# Mutating a nanobody against an anti-sigma factor antagonist

The target is an anti-sigma factor antagonist from Planctomycetota.

Target sequence: MSSGGLRRIDIDEFGDITIAKFIDNKILDETNIQIIGNQLFALVEQDGRKKIILDFSSVEYLSSAALGKLITMEKKVKAAQGNLRLCSIRPEIYEVFAITKLNQVFTICDDSDEALQSF

Starting nanobody, numbered sequentially along the chain: QVQLQESGGGLVQAGGSLRLSCAASGRTSGIQAMGWYRQAPGKEREFVATILNNGYTLYADSVKGRFTISRDNAKNTVYLQMNSLKPEDTAVYYCAALVLEEDDETDAYEYKLYWGQGTQVTVSS

Folding the sequences together gives this model.
């Protein structure tokens, strides 16, 4: 069986809730962003996860391409009648969401504990 | 640095249309998103529309179905097609660009928000 590819996200589980933590500090490279996107989409499309938390605690920078993958992820989770939460976003990164008004698209929590309680 | 130049504003009758343009120049390779905001007299600047480099668009509820934001990457230009204009759309319209810039002396990055000078749109009844 496949040993899997290089993981860009750390997966942890609390009951039926999946916590996906980004490993990379800089989500800027197009190839890396495509890999991250595929691994996120697999949580919903292949693994059937419906309650998903994305943990940004390690993320220092991300590009508009990365934002695009997050928007697609939100759409896929909603289409599966699930719920997506983002958490632990650093203030300077949160400003990117606020300026683009993407903070109105996502449910953003302060940390993983708050996100866990929001389901 | 990024410079933004809006054009296309003017006076139009209610129900009419206008197309705003915003040309970006300078160090444009770091642009992550561009958008439109507007400010009516005595009010705070409010969000109108945004477009990300990947083509994702988001609109304020007040303009959905009437306004369309689009981008010509070859010209570094963003457009706002405004249809079915109402007197309450009267405002100065500002172009904005969110840019991710690398520090000259380090490999650190910084997000910067650039604004154009604005273009007046007046919708008469």
């Amino acid at each position: 069986m496949s040993s899997g590819g290089l993981r860009r996200i750390d997966i942890d589980e609390f009951g039926d809730i999946t916590i996906a933590k980004f490993i990379d500090n800089k989500i800027l490279d197009e190839t890396n962003i495509q890999i991250i996107g595929n691994q996120l989409f697999a949580l919903v499309e292949q693994d059937g996860r419906k309650k998903i938390i994305l943990d940004f605690s390690s993320v220092e920078y991300l590009s508009s391409a990365a934002l695009g993958k997050l928007i697609t992820m939100e759409k896929k989770v909603k289409a599966a009648q699930g719920n997506l939460r983002l958490c632990s976003i650093r203030p300077e990164i949160y400003e990117v969401f606020a300026i683009t008004k993407l903070n109105q698209v996502f449910t953003i929590c302060d940390d993983s504990d708050e996100a866990l309680q929001s389901f | 640095q990024v410079q933004l130049q809006e054009s296309g504003g003017g006076l139009v009758q209610a129900g009419g249309s206008l197309r705003l343009s915003c040309a970006a120049s300078g160090r444009t390779s770091g642009i992550q998103a561009m958008g439109w905001y507007r400010q009516a007299p005595g009010k705070e600047r409010e969000f109108v529309a945004t477009i990300l480099n990947n083509g994702y668009t988001l609109y304020a509820d007040s303009v959905k179905g009437r306004f369309t934001i689009s981008r010509d990457n070859a010209k570094n230009t963003v457009y706002l097609q405004m249809n079915s204009l109402k007197p309450e759309d009267t405002a100065v319209y500002y172009c904005a660009a969110l840019v991710l810039e690398e520090d000259d002396e380090t490999d650190a990055y910084e997000y910067k928000l650039y604004w154009g000078q604005g273009t007046q749109v007046t919708v008469s009844s």

Every structure and every effect on binding described here is computed rather than measured.

## CDR2 and the target's Leu102 region

The first variant puts tyrosine in place of Leu52 and methionine in place of Leu58 in the nanobody's CDR2 loop. Leu52 grazes target Ser64, Leu67, Ile71 and Leu102, while Leu58 rests on target Lys101 and Val105. Computed binding goes down sharply, and no reliable pose emerges. Tyrosine may crowd its site, but either mutation could be responsible.

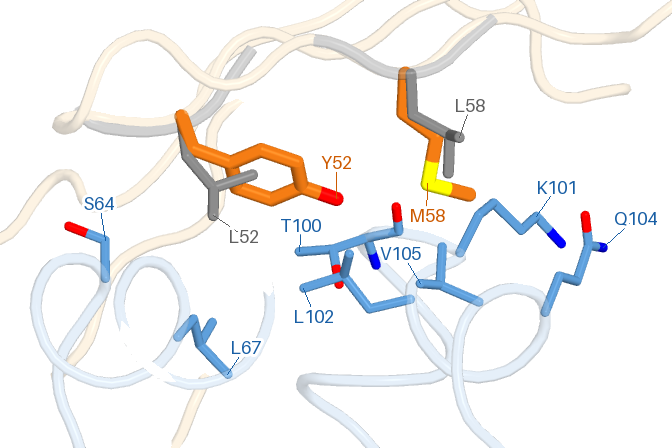
Tyr52 and Met58 laid onto the starting pose near target Leu67, Lys101 and Leu102, with old side chains gray, new ones orange and target residues blue. Throughout, dashed lines are the polar contacts of just the one model drawn; the text counts only contacts that most of the models share.

Next comes lysine in place of Tyr56, whose ring lies against target Ile71 and Leu102. This sends computed binding far down and leaves the pose uncertain. Those two hydrophobic residues probably suit a broad ring better than a flexible, charged chain.

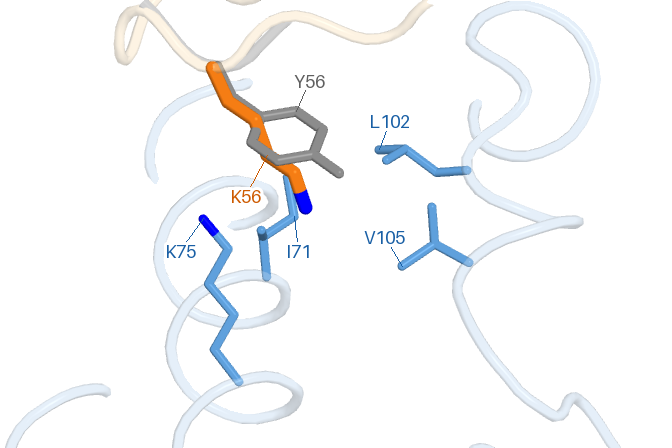
Lysine in place of Tyr56, overlaid on the starting pose beside target Ile71, Lys75 and Leu102.

## Nonpolar contacts in CDR3 and CDR2

In CDR3, a variant has methionine in place of Leu100 and aspartate in place of Tyr109. Both original residues touch target Leu28, and Tyr109 also meets target Tyr61 through packing and a backbone hydrogen bond. Computed binding drops steeply, with no dependable pose. A short, charged aspartate is plausibly a poor cover for this surface, though the methionine may contribute.

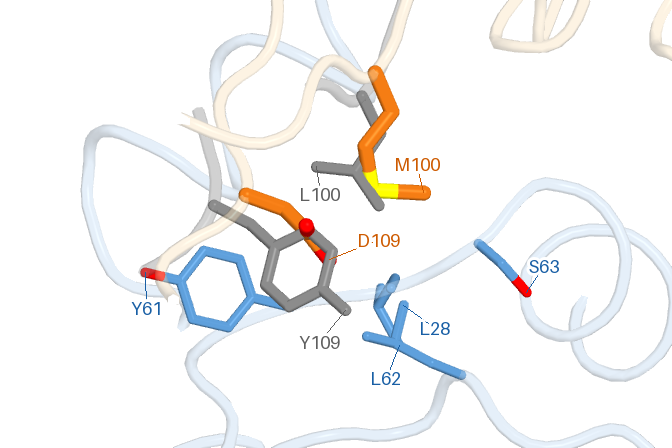
The mutations to Asp109 and Met100, with target Leu28 and Tyr61.

Another variant puts phenylalanine in place of Leu52 and tryptophan in place of Leu58, the leucines near target Leu102 and Val105 respectively. Computed binding falls far below that of the starting design. The larger rings may not fit, but the model is too uncertain to show it.

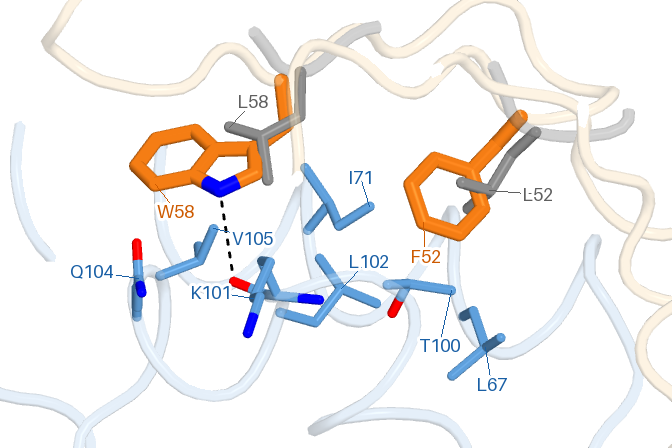
The mutations to Phe52 and Trp58, with target Leu67, Lys101, Leu102 and Val105.

Valine in place of Leu113 shortens a CDR3 side chain that leans on target Ile99. Computed binding goes up, and this variant becomes the current lead. Valine only brushes Ile99, while nanobody Leu98 shifts its contact from target Val96 to Ile99. The smaller side chain may let the loop settle more comfortably.

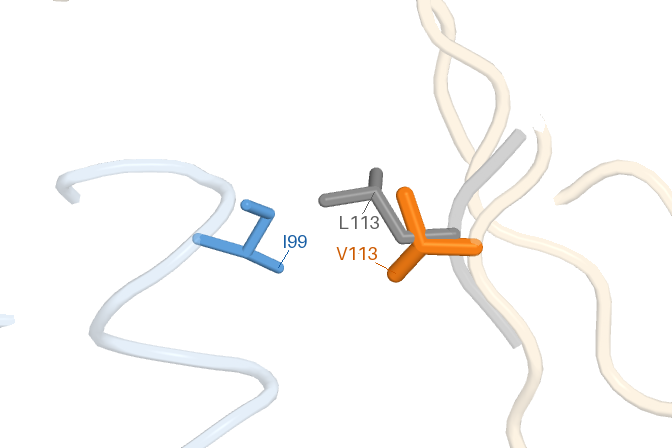
Valine in place of Leu113, beside target Ile99.

## Around target Ser64 and Lys101

On the Val113 background, a variant combines glutamate in place of Gln32 with glutamine in place of Leu58. Gln32, in CDR1, touches target Ser63 and hydrogen bonds with Ser64, while Leu58 covers target Lys101 and Val105. Computed binding goes down. Glu32 keeps the side-chain bonds to Ser64 but loses the one from its own backbone. Gln58 trades its packing for a hydrogen bond to the Lys101 backbone, and nanobody Leu98 regains target Val96.

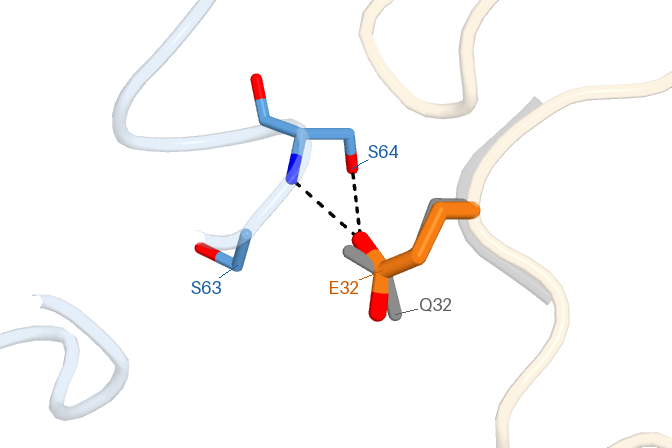
Glutamate in place of Gln32, with target Ser63 and Ser64.

Glutamine in place of Leu58 then appears alone, altering the same contact with target Lys101 and Val105. Again computed binding declines, so this mutation can cause a loss without Glu32. Glutamine only skims target Thr100, Lys101, Gln104 and Val105, apparently giving up leucine's packing for little in return.

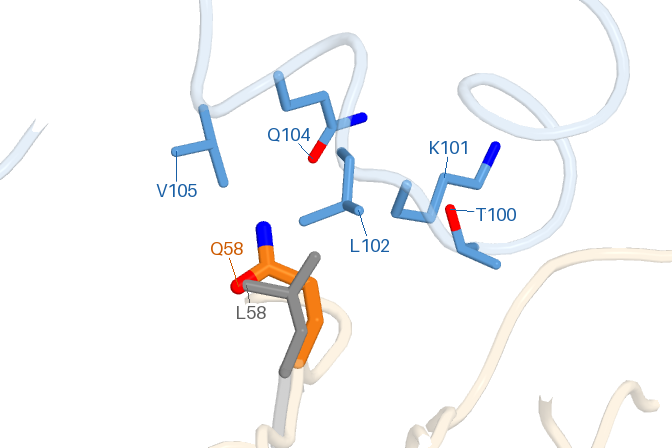
Glutamine in place of Leu58, near target Thr100, Lys101, Gln104 and Val105.

The next variant carries lysine in place of Gln32, the partner of target Ser63 and Ser64, and leucine in place of Tyr56, the partner of target Ile71 and Leu102. The result is a large fall in computed binding and no trustworthy pose. Disrupted hydrogen bonds, the missing ring or both could explain it.

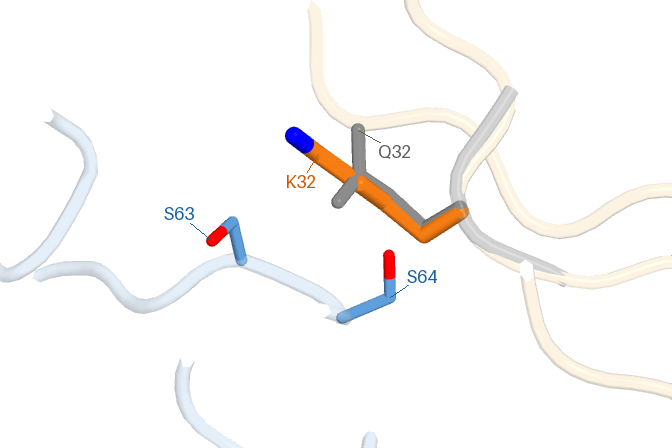
Lysine in place of Gln32, laid onto the current lead's pose beside target Ser63 and Ser64.

Arginine in place of Thr50 changes a CDR2 residue in light contact with target Thr100. Computed binding goes far down, and the nanobody cannot be placed with confidence. There is probably too little room here for a long, positive side chain, especially with target Lys101 nearby.

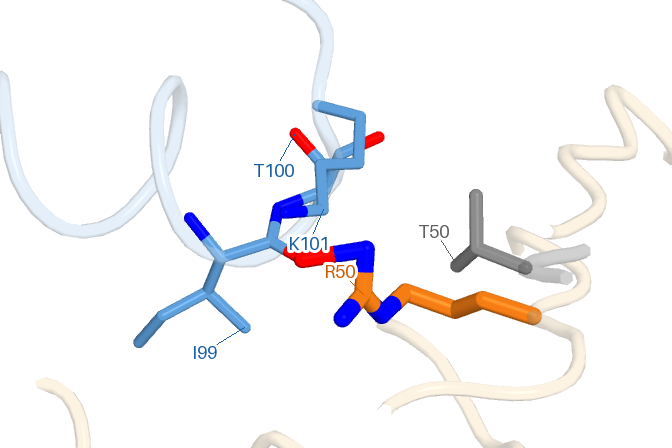
Arginine in place of Thr50, with target Ile99, Thr100 and Lys101.

Valine in place of Asn54 comes together with alanine in place of Val99. Asn54, in CDR2, just reaches target Gly68, while Val99, in CDR3, has no persistent target contact. Computed binding rises, and both mutations join Val113 in the current lead.

Val54 now sits against target Ser64 and Ala65, and nanobody Leu98 picks up target Val96 again. Ala99 makes no stable contact. A compact, nonpolar valine seems well suited to these small helix residues, but an indirect effect of Ala99 on loop shape cannot be excluded.

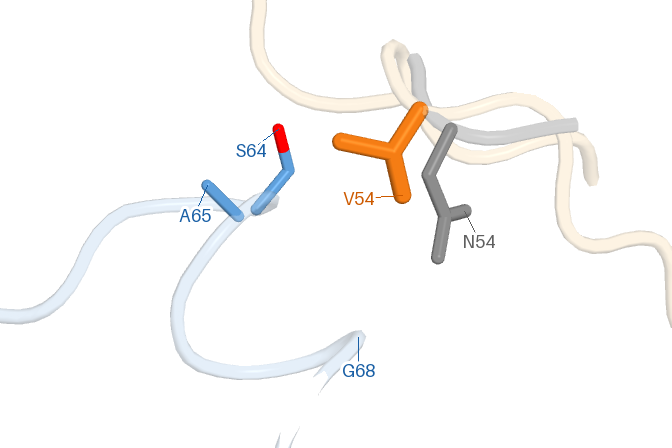
Valine in place of Asn54, with target Ser64, Ala65 and Gly68.

## CDR3 and the target's Tyr61 loop

One variant has asparagine in place of both Asp107 and Tyr111. Asp107 brushes target Lys26, while Tyr111 lies against target Tyr61 and Val96 and hydrogen bonds to the Leu62 backbone. Computed binding is essentially unchanged, and the current lead stays.

Asn111 keeps the tyrosine's partners, suggesting that the ring is dispensable, and Asn107 has no lasting contact. Elsewhere, nanobody Thr50, Leu52 and Asn53 gain contacts, while Gln32 and Tyr109 lose some. These shifts may cancel out.

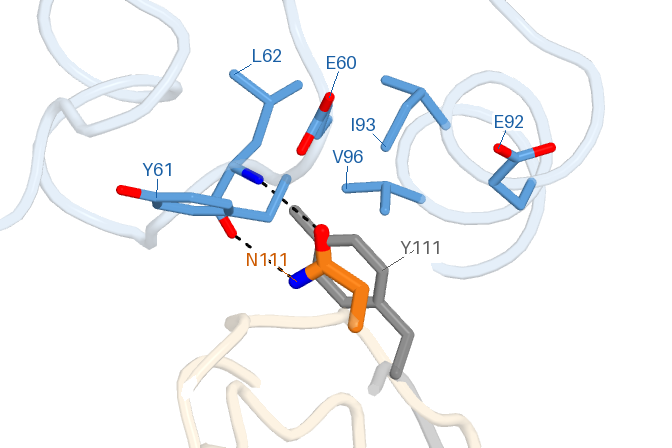
Asparagine in place of Tyr111, with target Tyr61, Leu62 and Val96.

Phenylalanine in place of Leu52 is next paired with tryptophan in place of Tyr109. In the current lead, Leu52 touches target Leu102, and Tyr109 spans target Lys26, Leu28 and Tyr61. Computed binding goes down. Phe52 adds contacts with target Leu67 and Thr100, but Trp109 loses Lys26 and nanobody Val54 leaves target Ser64. Extra bulk may displace useful contacts, though neither mutation can be singled out.

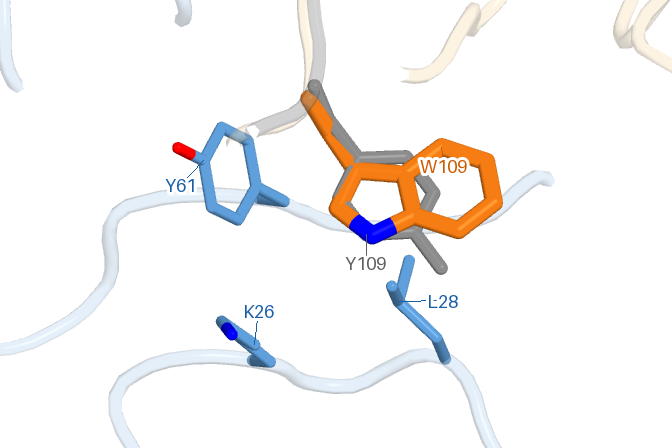
Tryptophan in place of Tyr109, with target Lys26, Leu28 and Tyr61.

Serine in place of Tyr109 puts a small, polar side chain at that same target patch of Lys26, Leu28 and Tyr61. It lowers computed binding. Serine retains the contact and backbone hydrogen bond with Tyr61 but no longer reaches Lys26 or Leu28, which suggests that the ring's reach matters.

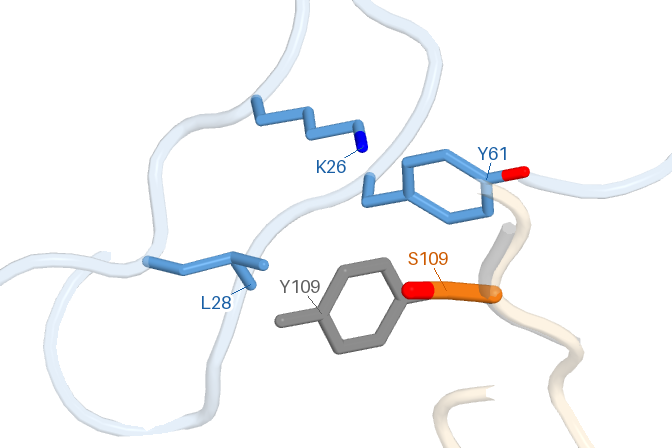
Serine in place of Tyr109, with target Lys26, Leu28 and Tyr61.

## The target's Lys101 and Tyr61 patches

Glutamine in place of Leu58 returns, now alongside Val54 and Ala99, with the leucine still resting on target Lys101 and Val105. This time computed binding holds about level, and the mutation is not kept. Gln58 hydrogen bonds to the Lys101 backbone, which may offset the lost packing. The Glu32 variant also had that bond and still declined, so the contacts do not fully explain the difference.

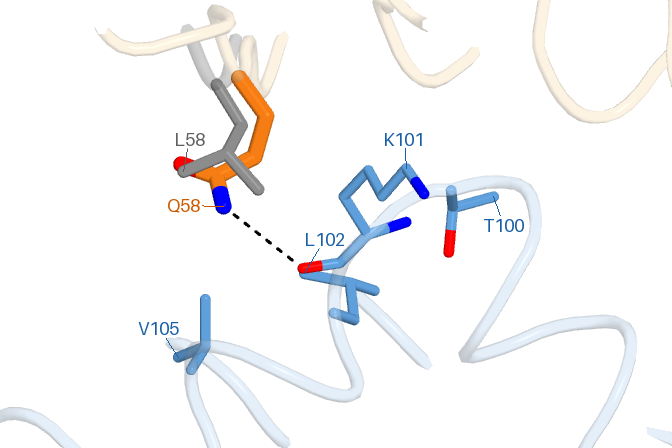
Glutamine in place of Leu58, with target Lys101, Leu102 and Val105.

Serine in place of Glu110 removes a CDR3 charge in glancing contact with target Tyr61. Computed binding hardly moves, leaving the current lead as it is. Serine touches Tyr61 just as lightly, so this side chain probably contributes little.

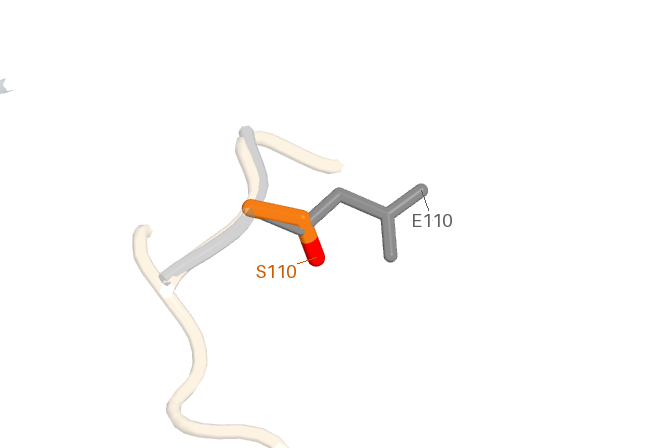
Serine in place of Glu110, with no target residue close enough to be drawn.

With valine in place of Thr50, a methyl group replaces the hydroxyl of a residue that grazes target Thr100. Computed binding stays about the same, and the current lead keeps threonine. Valine sits more firmly on Thr100, while nanobody Val54 loses target Ser64. Unlike arginine, valine matches threonine's size, which likely explains why it is tolerated.

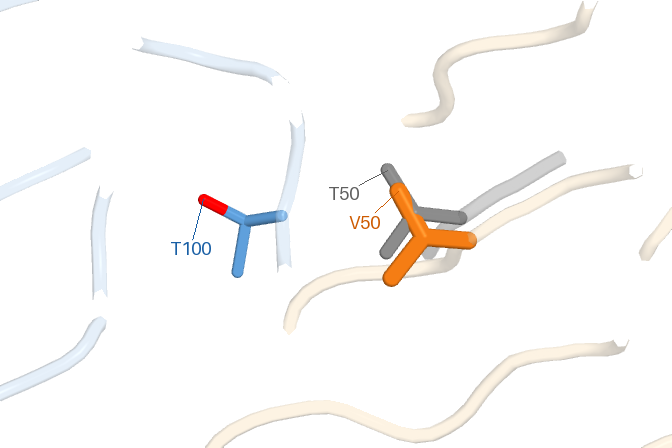
Valine in place of Thr50, beside target Thr100.

Lysine in place of Leu58 and asparagine in place of Tyr109 alter the contacts with two target patches: Lys101 and Val105, and Lys26, Leu28 and Tyr61. Computed binding goes down a long way. Lys58 holds only Lys101, and Asn109 holds only Tyr61, without the backbone hydrogen bond. Thinning both patches at once is the likely cause.

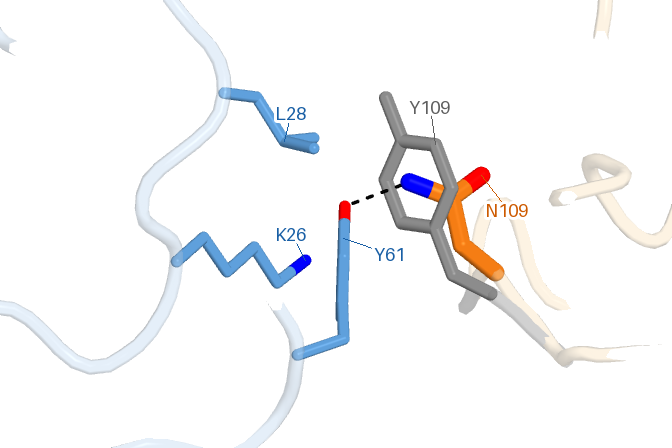
Asparagine in place of Tyr109, with target Lys26, Leu28 and Tyr61.

## The whole interface

The best design carries valine in place of Asn54, alanine in place of Val99 and valine in place of Leu113. Its computed binding is far above that of the start, and its interface is predicted with confidence.

Final sequence: QVQLQESGGGLVQAGGSLRLSCAASGRTSGIQAMGWYRQAPGKEREFVATILNVGYTLYADSVKGRFTISRDNAKNTVYLQMNSLKPEDTAVYYCAALALEEDDETDAYEYKVYWGQGTQVTVSS

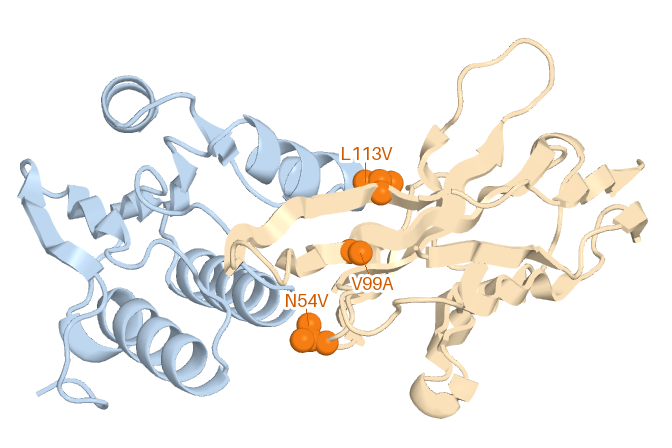
The final complex, with the target pale blue, the nanobody pale orange and the side chains that differ from the start as orange spheres.

The predictions favor a binder that covers the target's nonpolar patches with closely fitting side chains. That means tyrosine at nanobody position 56, against target Ile71 and Leu102, and at 109, across target Lys26, Leu28 and Tyr61. Leucines at 52, 58 and 98 cover the target stretch from Val96 to Val105. Compact valine is preferred at 113, beside target Ile99, and, at least together with Ala99, at 54, against target Ser64 and Ala65.

Hydrogen bonds complete the modelled interface: nanobody Gln32 reaches target Ser64, and nanobody Tyr37, Tyr109 and Tyr111 bond with target Ile99, Tyr61 and Leu62 respectively. There is some freedom, with serine tolerated at 110, valine at 50, and asparagine at 111 alongside Asn107. Glutamine at 58 is neutral at best.

The predictions argue against long, positive side chains at 50 and 56 and against small, polar ones at 109. Aromatic rings at 52 also appear only in variants with lower computed binding, though always alongside another mutation.